Interviewer: What is the target?

Designer: A YgiT-type zinc finger domain-containing protein from Roseivivax lentus, possibly just one domain of it. The site spans several strands, nearby loops and a helical stretch.

Interviewer: The target sequence is MTEYREGDRSRAICSVCGHIVSTTFALRDVPFDAGIGVVPNVLAAVCDNCGGVVAIPAQSTNAIARAHEALRG

The starting design, a 74-residue minibinder, is SESKVQEIFFNIFQKLGGKVTEKKLKKEYKKAAKILKKDPKLLKQFKKWYKIIIKDKNYDNLQFNHSPYPLKLN

This is the structural model for those sequences.
């Protein structure tokens, strides 16, 4: 398993761009789809073409779970 | 939805490991598509992603989202 760091590069599908794009890993606040809040400052793959977050690496799973638990109240 | 499609491809690429070929990917695609026939909207999105991936012909270093909770992604 590869651990990613800020500035590392990868490839992903960007649904907005409609094709596979180059990505740069960066820290982002990423909203939950349910509207309950965000995962703060999580390492994410960012589309080099449009700037959107296209994927979250598996190493960030615990940060997502902790953010979700904190928002549950 | 697209998050479910990403999870399906995540599992396929995990299963195939480090040497993904078009032949192996097509085999896994056909298996998954058969299961998805009962969910036409998901099947349509799954086919769309498959076509994008196959057209690119390079399967190296391709990231799919894997999250315990749905997130707003592109």
């Amino acid at each position: 398993m590869t651990e990613y760091r800020e500035g590392d590069r990868s490839r992903a599908i960007c649904s907005v761009c409609g094709h596979i794009v180059s990505t740069t890993f960066a820290l982002r606040d990423v909203p939950f789809d349910a509207g309950i809040g965000v995962v703060p400052n999580v390492l994410a793959a960012v589309c080099d073409n449009c700037g959107g977050v296209v994927a979250i690496p598996a190493q960030s799973t615990n940060a997502i779970a902790r953010a979700h638990e904190a928002l549950r109240g | 939805s697209e998050s479910k499609v990403q999870e399906i491809f995540f599992n396929i690429f995990q299963k195939l490991g480090g040497k993904v070929t078009e032949k192996k990917l097509k085999k896994e695609y056909k298996k998954a598509a058969k299961i998805l026939k009962k969910d036409p909207k998901l099947l349509k999105q799954f086919k769309k992603w498959y076509k994008i991936i196959i057209k690119d012909k390079n399967y190296d270093n391709l990231q799919f989202n894997h999250s315990p909770y749905p997130l707003k992604l592109n």

How should I read the outcomes?

Designer: Every structure and every change in binding is computed, not measured. Each step makes replacements in the binder and is compared with the reference, the best design up to that point.

Interviewer: We begin with Y to N at position 69 and L to Y at 73. Y69 lies against target F32, A65 and H68, and L73 against target V53, V54 and I56. Does the model tolerate this without loss of affinity?

Designer: No, predicted affinity falls sharply. The binder shifts, N69 finds no steady partner, and Y73 moves to target I64 and H68. Giving up both original hydrophobic contacts probably unseats the tail.

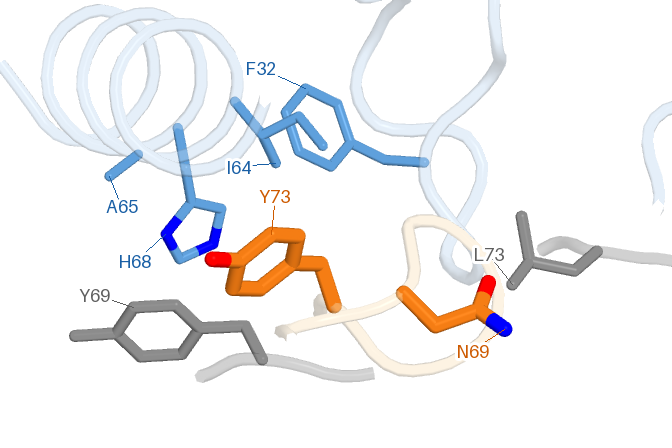
Y to N at 69 and L to Y at 73 near target F32, I64 and H68, with old side chains gray, new ones orange and target residues blue. In every panel, a dashed line is a polar contact in that particular model; the text goes by what most predictions agree on, which may be fewer bonds.

Interviewer: Next, I to L at position 52 and D to N at 60. I52, in helix 3, touches target I13, H19 and I20, while the backbone of D60 hydrogen-bonds to target R11. Does this strengthen predicted binding?

Designer: No, it gets weaker. L52 only grazes target G18, H19 and I20, and N60 has no lasting contact. Leucine's different branching may fit less well, and losing a negative charge near arginine may also matter.

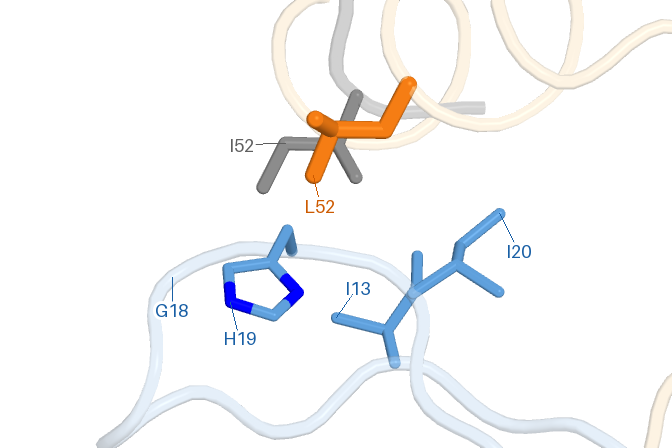
I to L at 52, with target I13, H19 and I20.

Interviewer: Take N to K at position 61 and Q to H at 63. N61 hydrogen-bonds to target R9, S10 and R11. Q63 hydrogen-bonds to target Y4, touches F25 and pairs backbones with R11. Tell me whether the variant gains or loses predicted affinity.

Designer: It gains, and becomes the reference. K61 merely brushes R11, but H63 keeps the backbone pairing and rests on target F25, A55 and P57. A compact ring on that nonpolar patch may outweigh the lost hydrogen bonds, though neither replacement is tested alone.

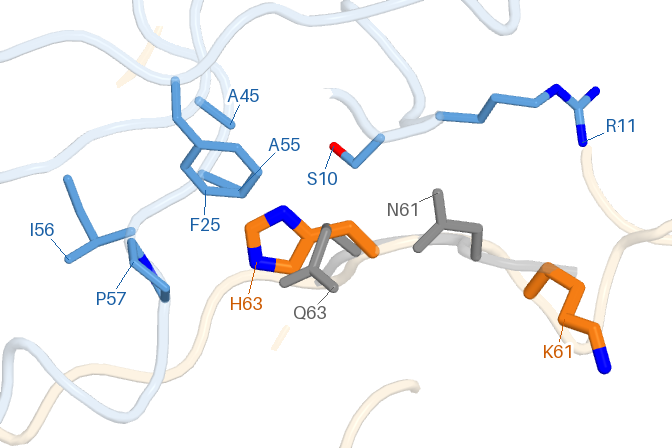
N to K at 61 and Q to H at 63, with target R11, F25, A55 and P57.

Interviewer: Now W to F at position 49 and L to G at 62. W49 rests on target I13, and L62 on target R11 and I20. Is this variant predicted to bind more strongly?

Designer: No, it appears far weaker, with no reliable placement on the target. Both replacements remove nonpolar surface and glycine loosens the loop, but these explanations are tentative.

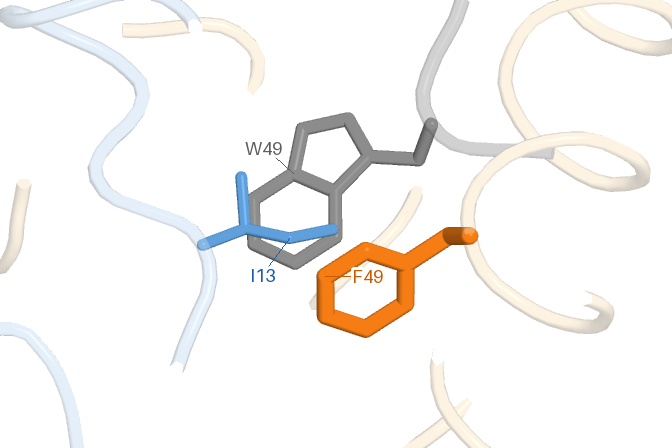
W to F at 49, beside target I13.

Interviewer: Consider H to Y at position 63 and P to F at 70. H63 covers target F25, A55 and P57, and P70 pairs backbones with target D33. Is affinity preserved in the prediction?

Designer: No, much of it is lost. Y63 keeps those partners and adds target Y4 and S10, while F70 keeps the pairing. The contacts don't explain the drop; losing proline's rigidity might.

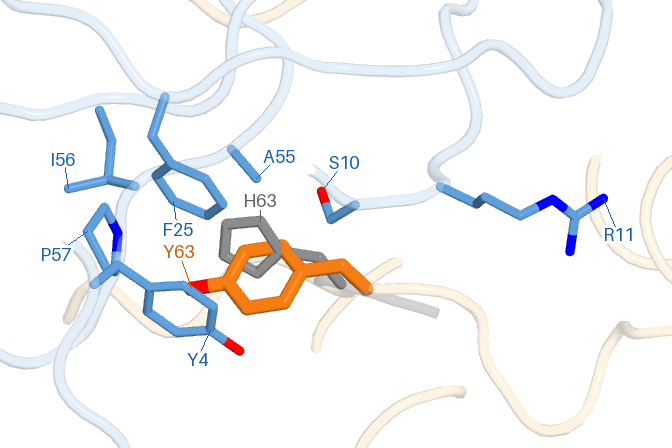
H to Y at 63, with target Y4, F25 and P57.

Interviewer: What about D to F at position 56 and L to W at 62? D56 forms a salt bridge with target R11, and both residues touch target I20. Does that strengthen modelled binding?

Designer: No, it becomes far weaker, and the docking is uncertain. Phenylalanine cannot form the salt bridge, and tryptophan may be too large for leucine's place.

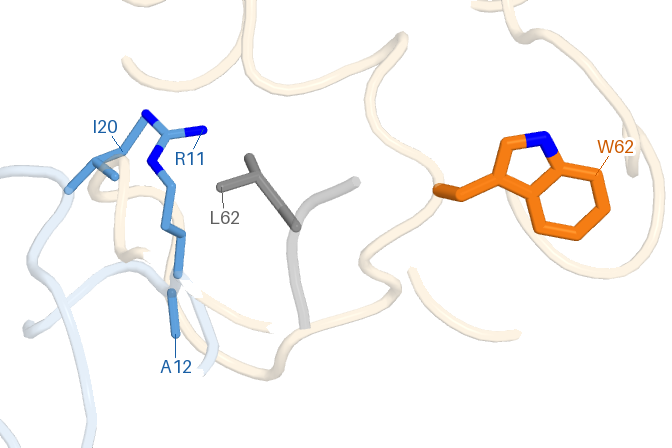
L to W at 62 near target R11 and I20, with the variant overlaid on the earlier pose.

Interviewer: Then I to V at position 52 and L to M at 71. I52 now touches only target I20, while L71 meets target V30, F32, I56 and I64. Is predicted affinity gained or lost?

Designer: It is gained, so both replacements join K61 and H63 in the reference. V52 still touches I20, and M71 keeps all but I64. Binder W49 reaches target S15, and binder Y69 hydrogen-bonds to target H68. Smaller valine and flexible methionine may let their neighbors settle, but the credit cannot be divided.

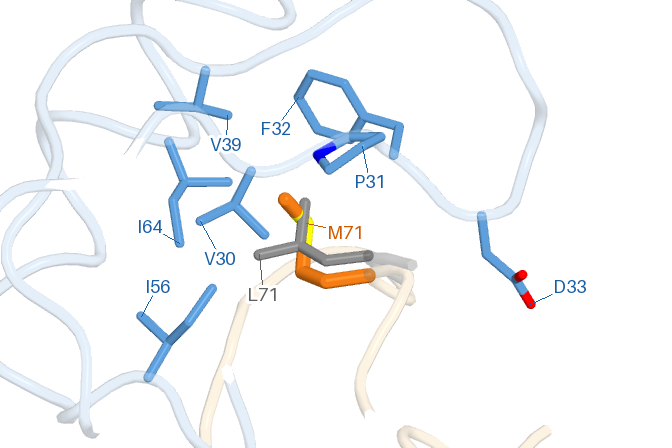
L to M at 71, with target V30, F32, I56 and I64.

Interviewer: Next come V to F at position 52 and N to D at 58. V52 sits on target I20, and N58 skims target R11. Is stronger binding predicted?

Designer: No, it appears much weaker. F52 leaves I20 for target G18 and H19, and D58 still hardly meets R11. As with leucine, the lost packing against I20 suggests this spot suits a small, beta-branched side chain.

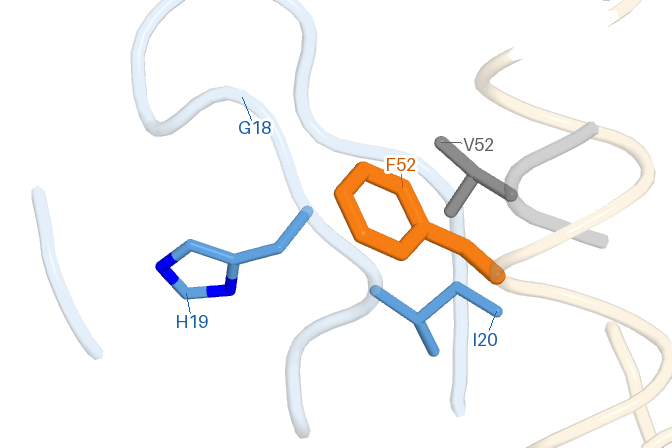
V to F at 52, with target G18, H19 and I20.

Interviewer: Try W to Y at position 49 and M to I at 71. W49 spreads over target I13, C14, S15, G18 and H19, and M71 contacts target V30, F32 and I56. Are these tolerated in the model?

Designer: No, predicted affinity drops steeply. I71 keeps the same partners, but Y49 retains only I13. Together with the phenylalanine variant, this suggests a single ring cannot cover what tryptophan does.

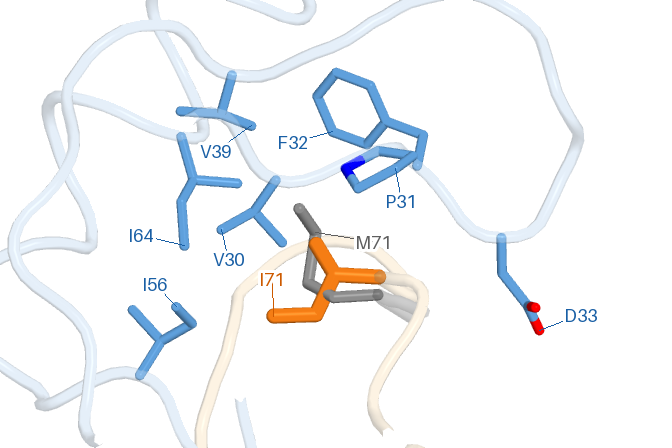
M to I at 71, with target V30, F32 and I56.

Interviewer: Now H to L at position 66 and N to D at 74. H66 pairs backbones with target I56 and touches A58. N74 pairs with target S15 and V53 and touches V16 and G52. Does this strengthen computed binding?

Designer: No, it weakens greatly. L66 keeps its contacts and adds target T61, but D74 loses S15 and V16. Extra negative charge beside the binder's terminal carboxylate may be unwelcome there.

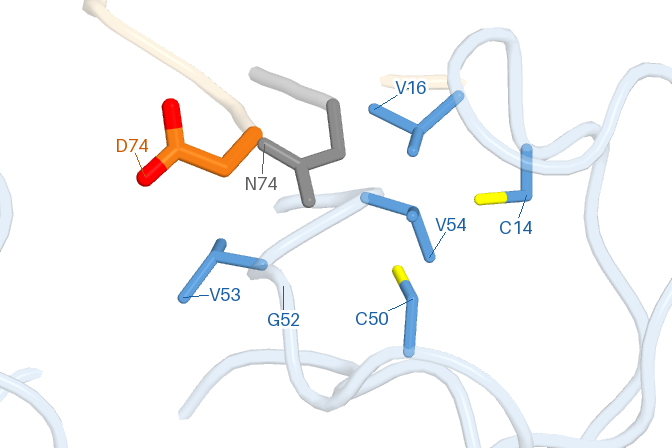
N to D at 74, with target V16, G52 and V53.

Interviewer: Take I to A at position 53 and L to M at 73. I53 leans on target I13, and L73 on target V54. Tell me which way predicted affinity moves.

Designer: Far down, and no trustworthy pose emerges. Alanine may be too short to support helix 3 against I13, although methionine could also contribute.

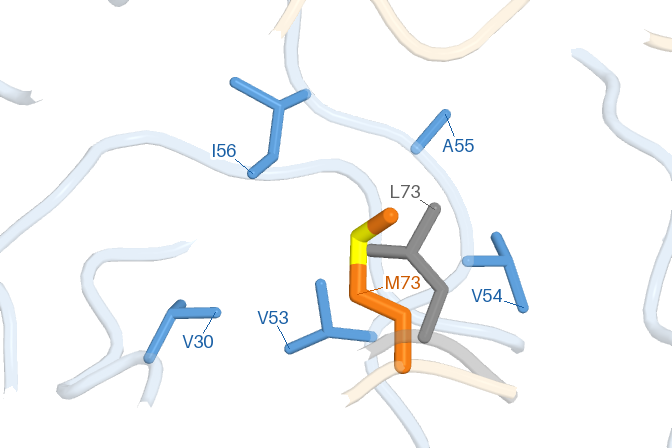
L to M at 73, with target V53, V54 and I56.

Interviewer: Suppose we have P to N at both positions 68 and 70. Binder P68 rests on target T61 and I64, and P70 touches and pairs backbones with target D33. Is the variant predicted to bind more tightly?

Designer: No, it appears far weaker. N68 has no stable contact, and N70 keeps only the backbone pairing. The prolines probably supply both nonpolar surface and a preformed loop shape.

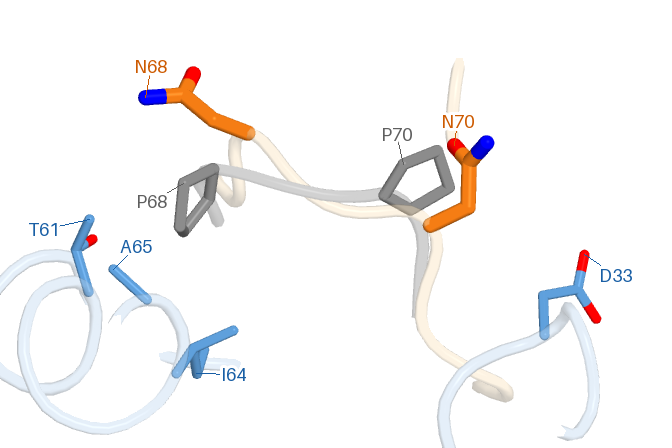
P to N at 68 and 70, with target D33, T61 and I64.

Interviewer: Next, Y to F at position 69 and P to M at 70. Y69 touches target F32 and hydrogen-bonds to target H68, while P70 lies against target D33. Does predicted affinity hold up?

Designer: No, the loss is large. F69 touches target F32, I64 and H68 but lacks the hydrogen-bonding hydroxyl. M70 keeps only the backbone pairing. Every variant lacking P70 so far fares badly, which hints that its ring matters.

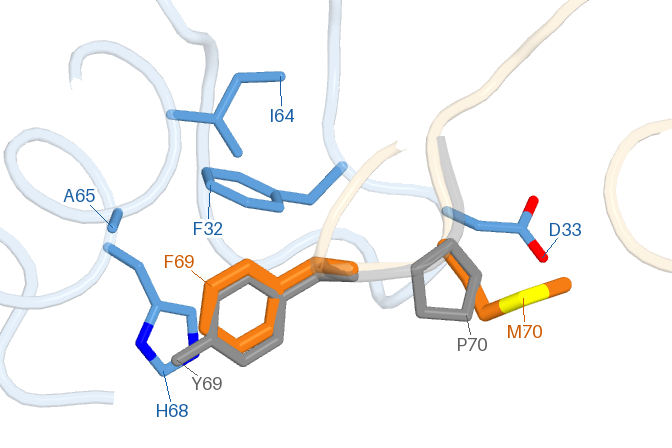
Y to F at 69 and P to M at 70, with target F32, D33 and H68.

Interviewer: Consider Q to H at position 6 and M back to L at 71. Q6, in helix 1, touches target I13 and hydrogen-bonds to the backbone of target V54. M71 sits on target V30, F32 and I56. Does modelled binding strengthen?

Designer: No, it gets much weaker. H6 keeps both contacts and L71 regains target I64, so their own contacts don't explain it. However, binder H66 loses its backbone pairing with target I56, as in the I71 variant. Unbranched methionine may seat this loop better.

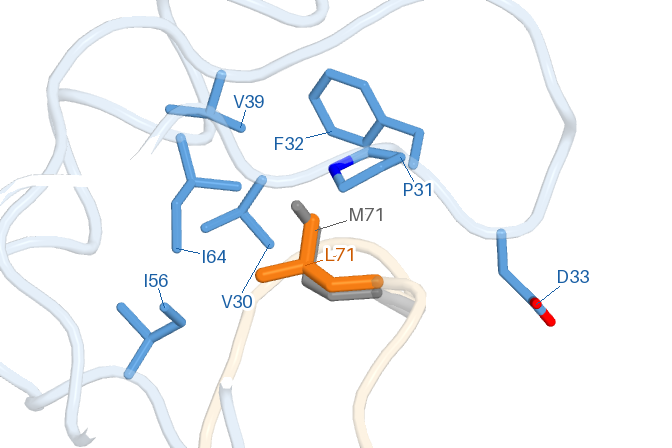
M to L at 71, with target V30, F32, I56 and I64.

Interviewer: What about L to N at position 62 and S to F at 67? L62 lies on target R11 and I20, and S67 just grazes target I64. Is that a predicted gain or loss?

Designer: A large loss, with no dependable pose. Glycine, tryptophan and asparagine at 62 all accompany this result, suggesting a need for a medium-sized hydrophobic side chain, though each comes with another replacement.

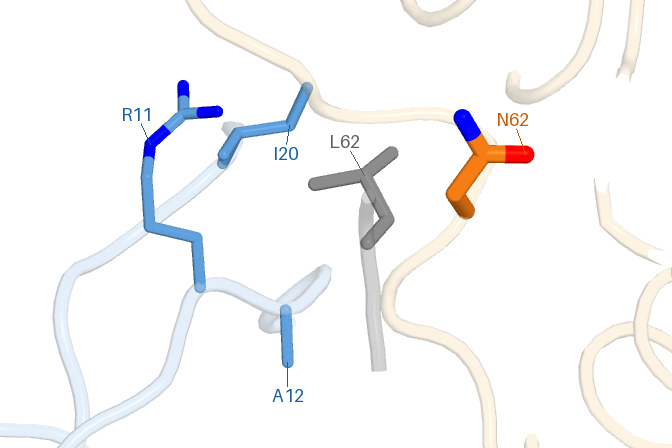
L to N at 62 near target R11 and I20, with the variant overlaid on the earlier pose.

Interviewer: Now H to N at position 63 and L to F at 73. H63 covers target F25, A55 and P57, and L73 touches target V54. Is this variant expected to bind more strongly?

Designer: No, it appears much weaker. N63 trades that patch for hydrogen bonds to target Y4 and S10. F73 touches more of the target, but neighboring binder N74 loses its pairing with target V53, so the ring may displace the tail's end.

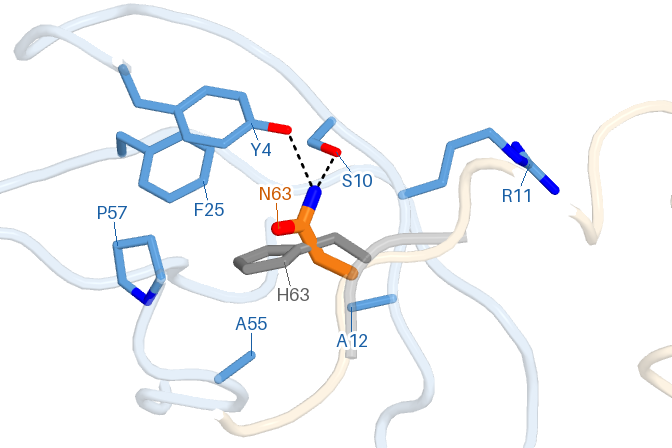
H to N at 63, with target Y4, S10 and F25.

Interviewer: Take I to Y at position 53 and K to L at 72. I53 contacts target I13. K72 pairs backbones with target P31 and lies against P31 and D33. Is this tolerated without a predicted loss?

Designer: No, computed affinity falls a long way, and the binder's placement is doubtful. Tyrosine may crowd I13, and leucine removes a positive charge beside acidic D33.

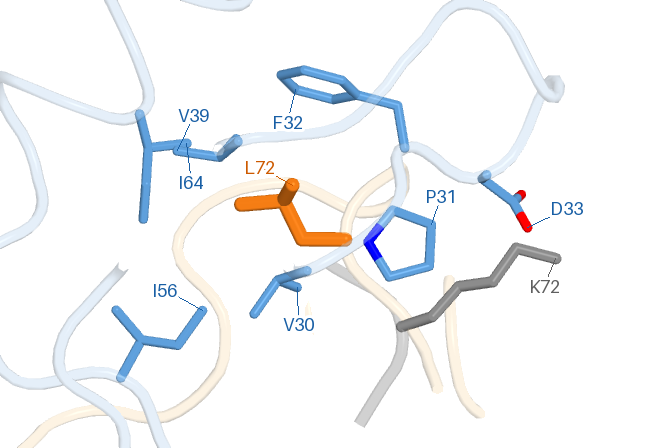
K to L at 72, with target P31, F32 and D33.

Interviewer: Then H to S at position 63 and H to V at 66. H63 rests on target F25, A55 and P57, while H66 pairs with target I56 and touches A58. Does this strengthen predicted binding?

Designer: No, it is far weaker. V66 keeps its contacts and adds target P57. S63 hydrogen-bonds to target S10 but leaves the nonpolar patch. As with asparagine, polar contacts seem a poor substitute for histidine's packing.

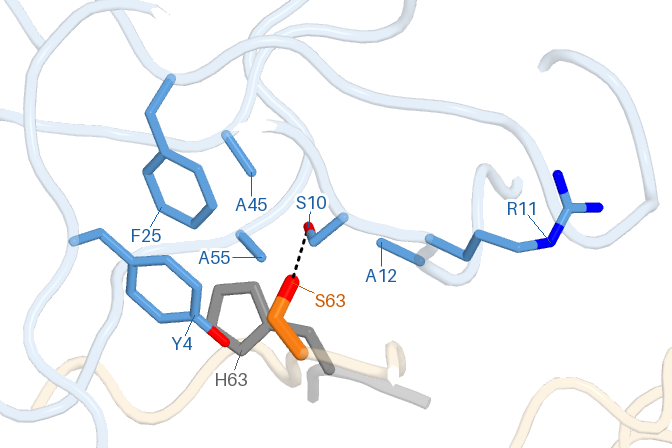
H to S at 63, with target S10, F25 and A55.

Interviewer: Which design is best overall?

Designer: The one carrying V52, K61, H63 and M71. It is predicted to bind far better than the start, with a confidently modelled interface.

Its sequence is SESKVQEIFFNIFQKLGGKVTEKKLKKEYKKAAKILKKDPKLLKQFKKWYKVIIKDKNYDKLHFNHSPYPMKLN

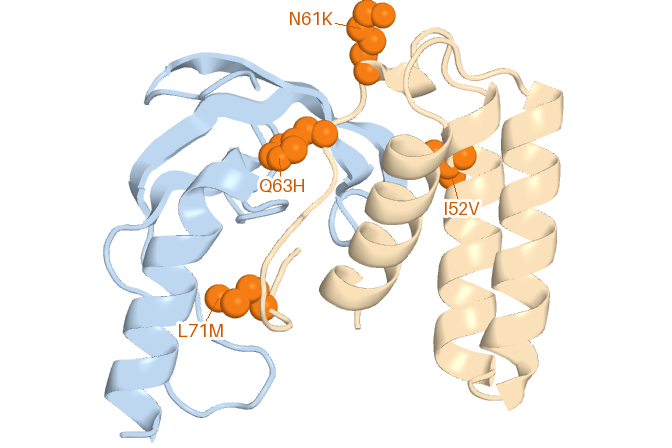
The final complex, with the target pale blue, the binder pale orange and side chains that differ from the start as orange spheres.

Interviewer: What does this target want from a binder?

Designer: The predictions favor a helix covering target I13 and I20, followed by a long tail that pairs backbones with target R11, I56, D33, P31 and V53. On the binder's helix, they favor broad tryptophan at 49, small valine at 52 and isoleucine at 53. Beyond it, they favor acidic D56 and hydrophobic L62 against target R11, and compact H63 over target F25, A55 and P57. The rest of the tail does best with H66, rigid prolines at 68 and 70, tyrosine's ring and hydroxyl at 69, flexible M71, positive K72, aliphatic L73 and a neutral side chain at 74.

They disfavor shrinking W49, placing aromatic bulk at 52, 53, 62 or 73, removing the prolines, and swapping nonpolar packing for small polar side chains. Because the replacements come in pairs, each single-position preference remains an inference, and extra contacts alone do not assure better predicted binding.